Mutating a minibinder against an Aquimarina DUF6252 family protein

The target is a DUF6252 family protein from Aquimarina.

Target sequence: MKKFLLLFVIVSVLSSCSKDDDSSAISFGRATLKIGSVEKVFTQANSFNNGVLTLGNTEEEIAGLFFPIPTTFPITYDMDTEDIITGHYIIGGKRYNATNGILGIGKMGSLTITITAYSNSKISGTFEFIAISDDGEEIHVQQGVFDEIPDLDSIID

Starting binder sequence: MEDEVFKKLINKIIKLMYKLLRKADPEDEEVKETREEVEELVRYFRSGDFDPEERLDALSDASILSFKLIQVFREERQ

Predicted structure:
């Protein structure tokens, strides 16, 4: 298990070498959120299939959301949503999760996601969640905002 | 059931990983190594019977992997 992580880190470092431009170029989006009074800015934000959002700057601190594919805009998902929603925050190797009751656990923490728009292969919205670690510690993520995050599913085809 | 829900979520992320790998140069040695790691992870996810807490952790691990893989194929990280 640790071997996989080390190899990914090494590959990431080596990939910082200059490479030829090609048709698979991927741009990042930007997202922000607050934990307490501290604003976090993620400059490497991507979405996939309009239902997976990954936010990061480095692999040491990553946030993410899973939500149903929106069919109308705006749409809000919350703990009473019948489809699966999850939110997670990973920092320093510690994992915090929130979910509306998937995978046999029931509801954990709290999670609200609003998708405000999808156009030009980009998705925008807001979110907040309270996620919980294995030892019961909470992380309170507030004022989450993402604006025109690239949808990799429509770009990478 | 819960197993099918978990499989759905993991399969979405696995599809992203393979989609990124399809765009990469298959003769690049770093790409070959990354593909092997993705395939080992996929076998890991398919071989286990995860209890509920492990399923949530597996989803976050898959998110970490997806983030790293996106960085491998980003030209601006050169």
């Amino acid at each position: 298990m640790k071997k996989f992580l080390l190899l990914f880190v090494i590959v990431s470092v080596l990939s910082s070498c200059s490479k030829d431009d090609d048709s698979s170029a991927i741009s990042f989006g930007r997202a922000t959120l607050k934990i307490g009074s501290v604003e976090k800015v993620f400059t490497q934000a991507n979405s996939f299939n309009n239902g997976v959002l990954t936010l990061g700057n480095t692999e040491e601190e990553i946030a993410g959301l899973f939500f149903p594919i929106p069919t109308t805009f705006p749409i809000t998902y919350d703990m009473d949503t019948e489809d699966i929603i999850t939110g997670h925050y990973i920092i320093g190797g510690k994992r915090y999760n929130a979910t509306n009751g998937i995978l046999g656990i029931g509801k954990m923490g709290s999670l609200t996601i609003t998708i405000t728009a999808y156009s030009n292969s980009k998705i925008s919205g807001t979110f907040e969640f309270i996620a919980i670690s294995d030892d019961g510690e909470e992380i309170h993520v507030q004022q989450g905002v993402f604006d025109e995050i690239p949808d990799l599913d429509s770009i990478i085809d | 059931m819960e197993d099918e829900v978990f499989k759905k979520l993991i399969n979405k992320i696995i599809k992203l990983m393979y989609k990124l790998l399809r765009k990469a140069d298959p003769e690049d040695e770093e790409v070959k190594e990354t593909r092997e790691e993705v395939e080992e992870l996929v076998r890991y996810f398919r071989s286990g019977d995860f209890d509920p807490e492990e399923r949530l952790d597996a989803l976050s691990d898959a998110s970490i992997l997806s983030f790293k893989l996106i960085q491998v194929f980003r030209e601006e990280r050169q």

All structures and binding outcomes here are computed predictions, and none has been measured in an experiment.

The first variant adds Asp28→Glu and Glu40→Leu to the starting design, and is predicted to be neither a stronger nor a weaker binder. Binder position 28 lies in a loop and position 40 in helix 2, and neither keeps a contact with the target before or after mutation. The binder shifts on the target to no evident benefit, so the starting design stays.

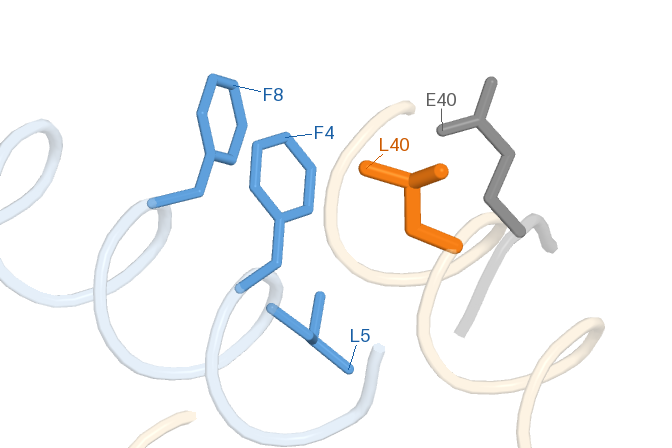
Glu40→Leu is shown with the old side chain in gray, the new one in orange, and target residues Phe4, Leu5 and Phe8 in blue. Throughout, dashed lines are the polar contacts of just the one model drawn; the description keeps to bonds found in a majority of the models.

With Leu9→Tyr, predicted binding holds steady. The leucine, in binder helix 1, rests against target Phe66 and Ile84, and tyrosine keeps both partners as the pose adjusts. This hydrophobic patch seems to accept a ring without rewarding it. Leu9 is kept.

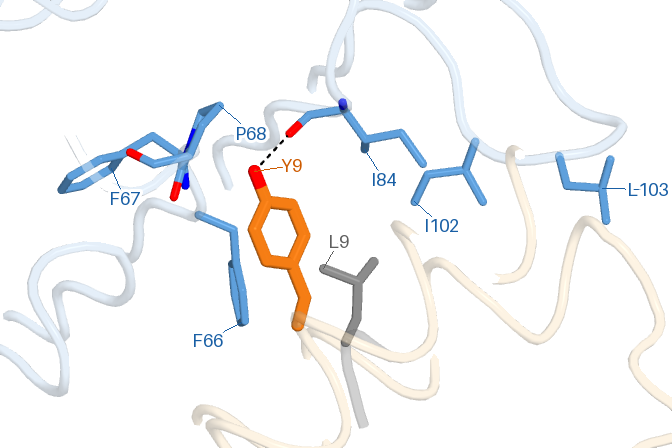
Leu9→Tyr is shown with target Phe66, Ile84, Ile102 and Leu103.

Phe67→Met improves predicted affinity over the starting design. In binder helix 3, the phenylalanine lies against target Gln44, Thr54, Gly56, Asn57, Thr58, Glu59 and Ile62. Methionine gives up Thr54 and Asn57 but keeps the rest. The binder resettles, bringing its Lys15 against target Phe48 and into a salt bridge with Asp153, and its Leu16 against target Leu152. A flexible nonpolar chain may fit this site better than a rigid ring, letting helix 1 seat more favorably. This becomes the best design so far.

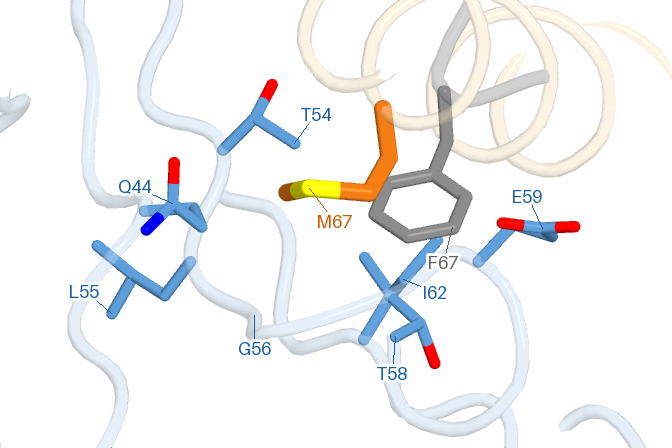
Phe67→Met is shown with target Gln44, Thr54, Gly56, Thr58, Glu59 and Ile62.

Built from the Met67 design, the variant with Leu56→Phe and Lys68→Glu is predicted to be the weaker binder. Both sites are in helix 3. Binder Leu56 touches target Asn97 and Ile105, and phenylalanine also reaches Thr86, Thr99 and Leu103, but the pose moves and binder Pro52 loses target Ile105. Binder Lys68 only grazes target Glu59, whereas Glu68 puts a negative charge right beside that acid. Repulsion, excess bulk or both could be responsible, and neither mutation is kept.

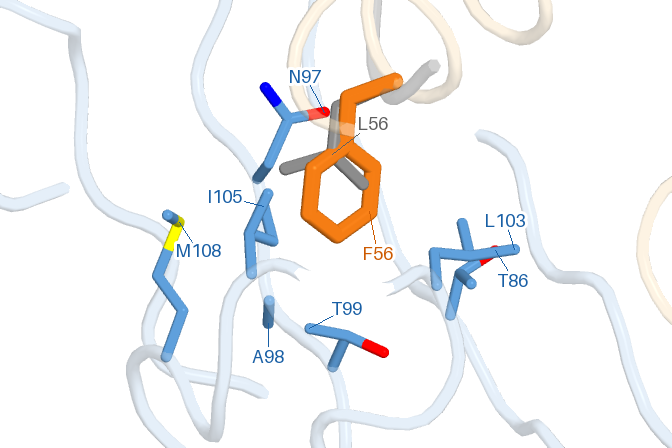
Leu56→Phe is shown with target Thr86, Asn97, Thr99, Leu103 and Ile105.

With Gln78→Glu, modelled binding is essentially unchanged. This residue ends the binder chain and has no lasting contact with the target in either form. Binder Arg74 loses its packing against target Gln44 at no apparent cost. The mutation is set aside.

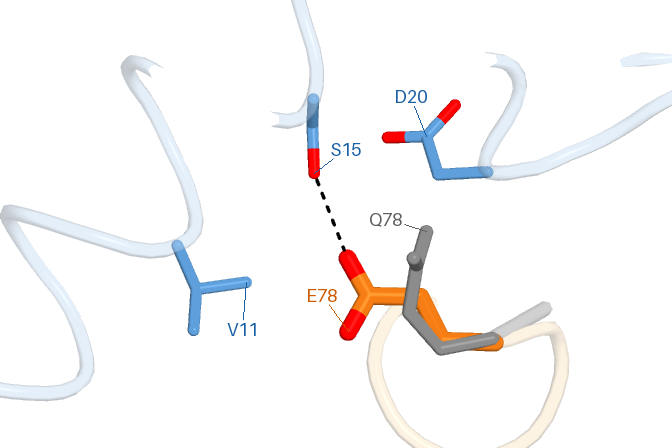
Gln78→Glu is shown with target Val11, Ser15 and Asp20, with the old binder overlaid on the new pose.

For Glu37→Ala with Met67→Arg, predicted affinity falls below that of the best design so far. Position 37, in binder helix 2, makes no stable target contact either way. Arg67 forms hydrogen bonds to target Gln44, Asn46 and the Thr54 backbone, but abandons methionine's packing against Gly56, Thr58 and Glu59. As the pose changes, binder Lys15 and Lys19 lose polar links to target Asp153. The new hydrogen bonds may not repay the lost packing and the cost of drawing a charge out of water. Both mutations are dropped.

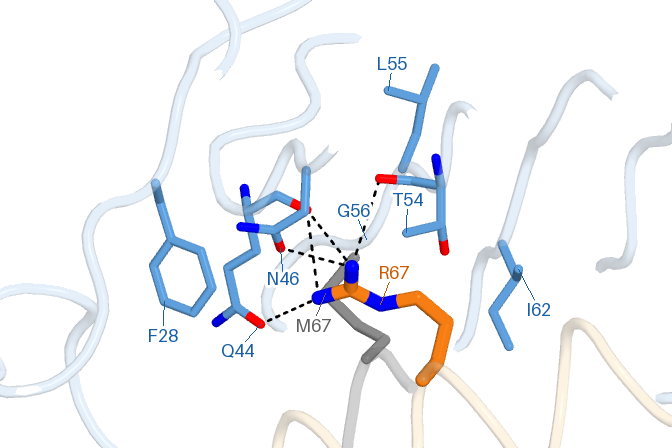
Met67→Arg is shown with target Gln44, Asn46, Thr54 and Ile62.

The variant carrying Ser60→Glu and Ser66→Asn, both in helix 3, is predicted to bind more strongly than the Met67 design it comes from. Binder Ser60 sits against target His88 and Ile90 and hydrogen bonds to Arg95. The longer glutamate keeps that packing, lies along target Arg95 in a salt bridge, and hydrogen bonds to Asn97. Binder Asn66 gains a hydrogen bond to target Asn46, where serine had no regular partner. Either mutation could supply the gain, and both are carried forward.

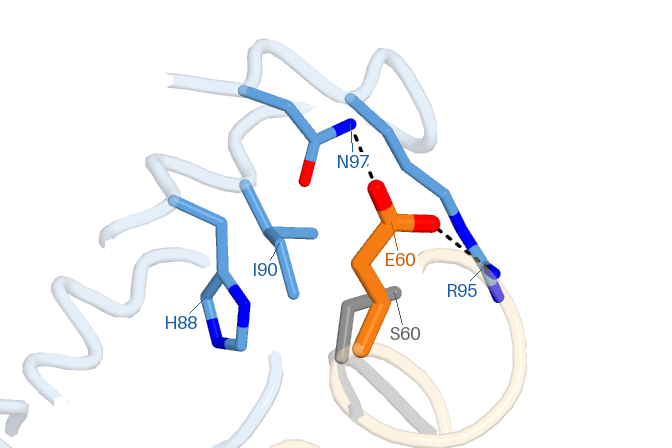
Ser60→Glu is shown with target His88, Ile90, Arg95 and Asn97.

With Phe6→Arg and Leu20→Val, predicted binding weakens sharply. Both lie in binder helix 1. Arg6 still meets target Leu103, as phenylalanine did, but brings a charge to a greasy surface. Binder Leu20 brushes target Leu152 and Ile156, while the shorter valine brushes only Ile156. Binder Lys15 also loses target Phe48 and Asp153, and binder Ile64 loses target Ile62. Poorer hydrophobic cover is a plausible cause, though the two mutations cannot be separated. Neither is kept.

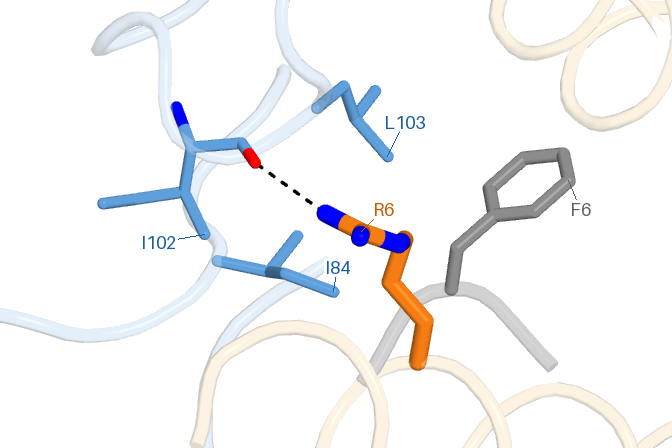
Phe6→Arg is shown with target Ile84, Ile102 and Leu103.

Arg22→Leu with Gln71→Tyr retains the predicted affinity of the best design so far. In binder helix 1, leucine trades arginine's salt bridge to target Asp157 for a faint touch. In helix 3, tyrosine loses glutamine's contact with target Thr58 and its hydrogen bond to the Glu59 backbone. These polar links appear dispensable, perhaps because water competes well for them. Arg22 and Gln71 stay.

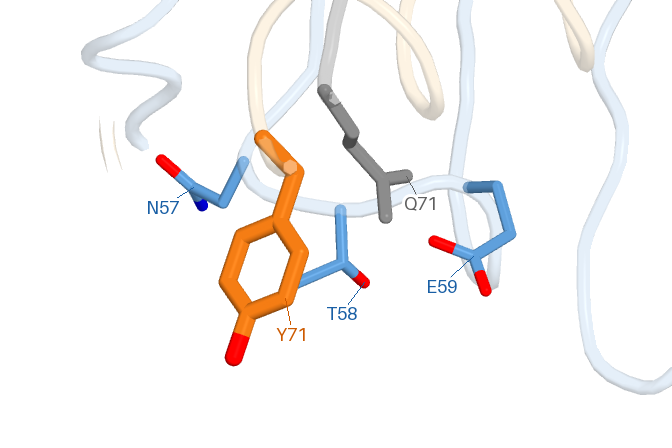
Gln71→Tyr is shown with target Asn57, Thr58 and Glu59.

The Val5→Thr variant is expected to bind about as well as the best design so far. Valine, early in binder helix 1, touches target Ile102, and threonine touches target Ile84 instead. The two side chains have nearly the same branched shape, which may explain the tolerance. Val5 is retained.

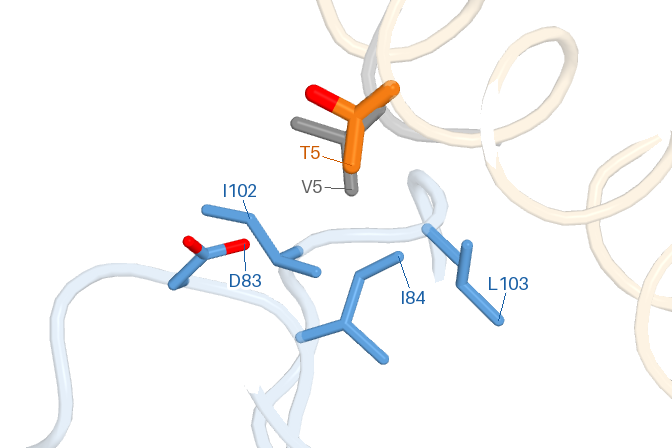
Val5→Thr is shown with target Asp83, Ile84, Ile102 and Leu103.

With Leu56→Trp and Leu59→Phe, computed binding weakens. In binder helix 3, Leu56 contacts target Asn97, Thr99 and Ile105; tryptophan loses Thr99 and adds Thr86 and Leu103. Binder Phe59 keeps leucine's contact with target Phe66 and adds His88. Touching more residues need not mean fitting better. Both variants with a ring at position 56 have fared worse, which suggests crowding, although each includes a second mutation. The leucines stay.

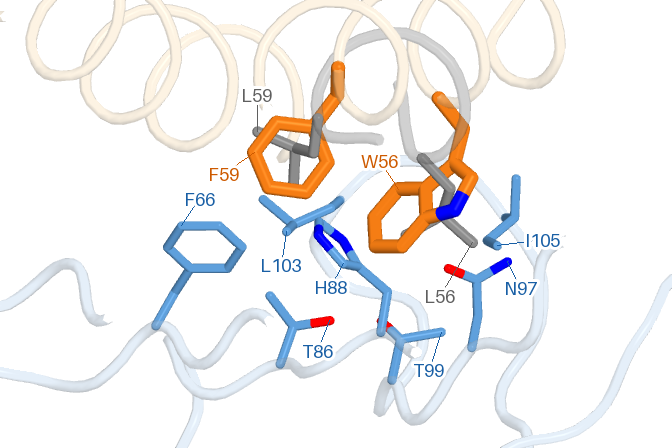
Leu56→Trp and Leu59→Phe are shown with target Phe66, Thr86, His88, Asn97, Leu103 and Ile105.

Glu60→Ile leaves predicted affinity level with the best design so far. Isoleucine preserves the packing against target His88, Ile90 and Arg95, but cannot make glutamate's salt bridge or hydrogen bond. Meanwhile binder Asp57 pairs with target Arg95, and binder Lys23 reaches target Ile26. Filling the space at position 60 may matter as much as charge, or Asp57 may be compensating. Glu60 remains.

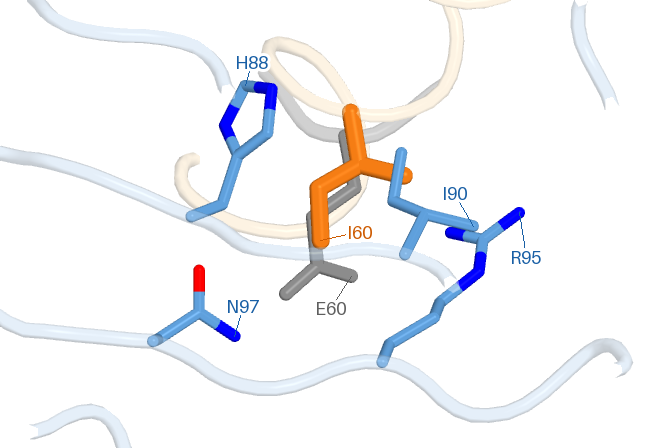
Glu60→Ile is shown with target His88, Ile90, Arg95 and Asn97.

The variant with Lys12→Ala and Lys23→Leu, both in helix 1, is modelled as neither stronger nor weaker than its parent. Binder Lys12 lies against target Phe48 and Asn49, and alanine keeps only Phe48. Binder Leu23 keeps lysine's contact with target Ile156 and adds Ile26. A small loss and a small gain may cancel, or neither may matter. Both lysines are kept.

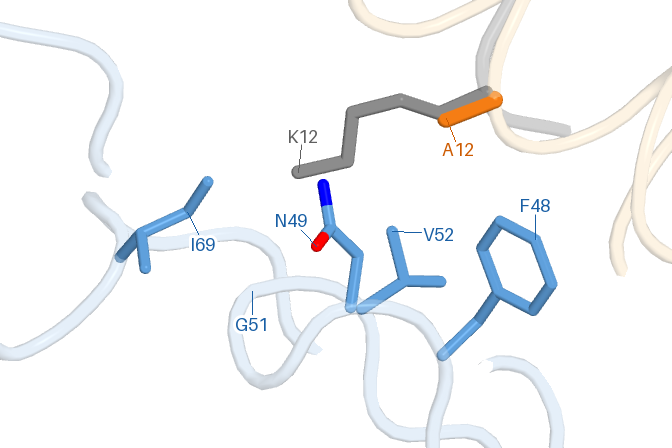
Lys12→Ala is shown with target Phe48, Asn49 and Val52.

With Leu56→Ile, predicted binding stays about the same. Isoleucine holds on to target Asn97 and Ile105 and lets go of Thr99. Elsewhere, binder Lys12 gains a hydrogen bond to target Asn49, while binder Arg74 loses one to target Gln44. Rearranging the same volume at position 56 seems to make little difference, and the mutation is not adopted.

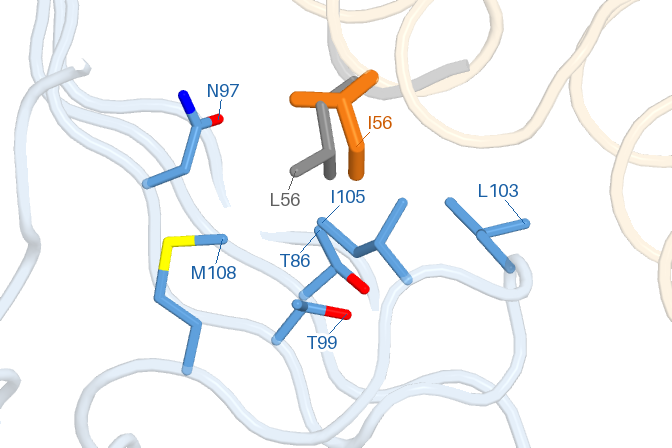
Leu56→Ile is shown with target Asn97, Thr99, Leu103 and Ile105.

Leu56→Ala with Arg77→Asn raises predicted affinity above the best design so far. Binder Ala56 exchanges leucine's partners, target Asn97, Thr99 and Ile105, for Arg95 and Leu103. Position 77, at the end of helix 3, only skims the target, at Ser23 and Ser24 before and Ala25 after. The pose shifts, and binder Lys12 forms backbone hydrogen bonds with target Asn49 and Asn50 as it and binder Lys15 leave target Phe48. A small residue at 56 may let the helix settle closer, consistent with the neutral isoleucine and the poorer aromatic variants, but alanine is not tested alone. Both mutations are carried forward.

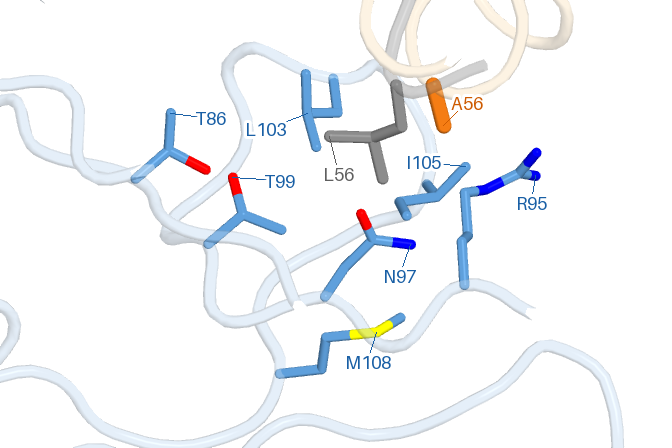
Leu56→Ala is shown with target Arg95, Asn97, Thr99, Leu103 and Ile105.

Built on that design, the variant with Arg22→Lys and Met67→Tyr is predicted to be a much weaker binder. Binder position 22 stays positive and in only marginal contact with target Asp157. Tyr67 keeps most of methionine's partners, loses target Ala45, and adds Gln44 and Asn57, with a hydrogen bond to the Asn57 backbone. Binder Lys12, however, loses its hydrogen bonds to target Asn49 and Asn50. Tyrosine is the likelier cause, since phenylalanine also trails methionine here, though the pairing leaves this unproven. Neither mutation is kept.

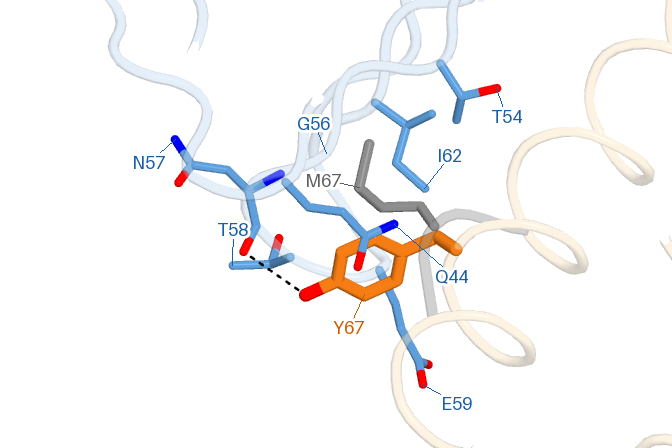
Met67→Tyr is shown with target Gln44, Gly56, Asn57, Thr58, Glu59 and Ile62.

The best design overall carries Leu56→Ala, Ser60→Glu, Ser66→Asn, Phe67→Met and Arg77→Asn. It is predicted to bind far better than the starting design, and its interface is modelled with confidence.

Final binder sequence: MEDEVFKKLINKIIKLMYKLLRKADPEDEEVKETREEVEELVRYFRSGDFDPEERADALEDASILNMKLIQVFREENQ

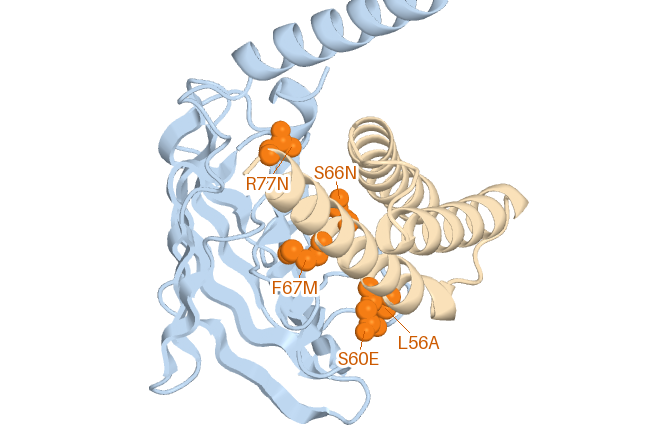
The whole final complex is shown with the target in pale blue, the binder in pale orange, and the side chains that differ from the start as orange spheres.

The predictions favor a binder that lays helices 1 and 3 across the target's hydrophobic patches. Binder Val5, Phe6, Leu9 and Leu59 cover target Phe66, Ile84, Ile102 and Leu103, while binder Leu16, Leu20, Ile70 and Phe73 cover target Ile26, Phe28, Leu152 and Ile156. Among the polar contacts, binder Asp57 and Glu60 pair with target Arg95, binder Ser63 with target His88, and binder Lys19 with target Asp153.

The clearest preference is for flexible, nonpolar methionine at binder position 67. With less certainty, the predictions favor a small residue at 56 and a side chain at 60 large enough to pack against target Arg95, whether glutamate or isoleucine. Asn66 and Asn77 arrive alongside other mutations and hold no firm contact in the final model, so their value is unknown. Positions 5 and 9 tolerate threonine and tyrosine respectively, and the mutations tried at 12, 23, 28, 40, 71 and 78 bring no predicted gain.

The weaker variants all carry paired mutations, but they suggest avoiding rings at binder positions 56, 59 and 67, arginine at 6 or 67, a shorter side chain at 20, and an acid at 68 beside target Glu59. Overall, the predictions favor side chains that let both helices sit well together over those that merely add local contacts.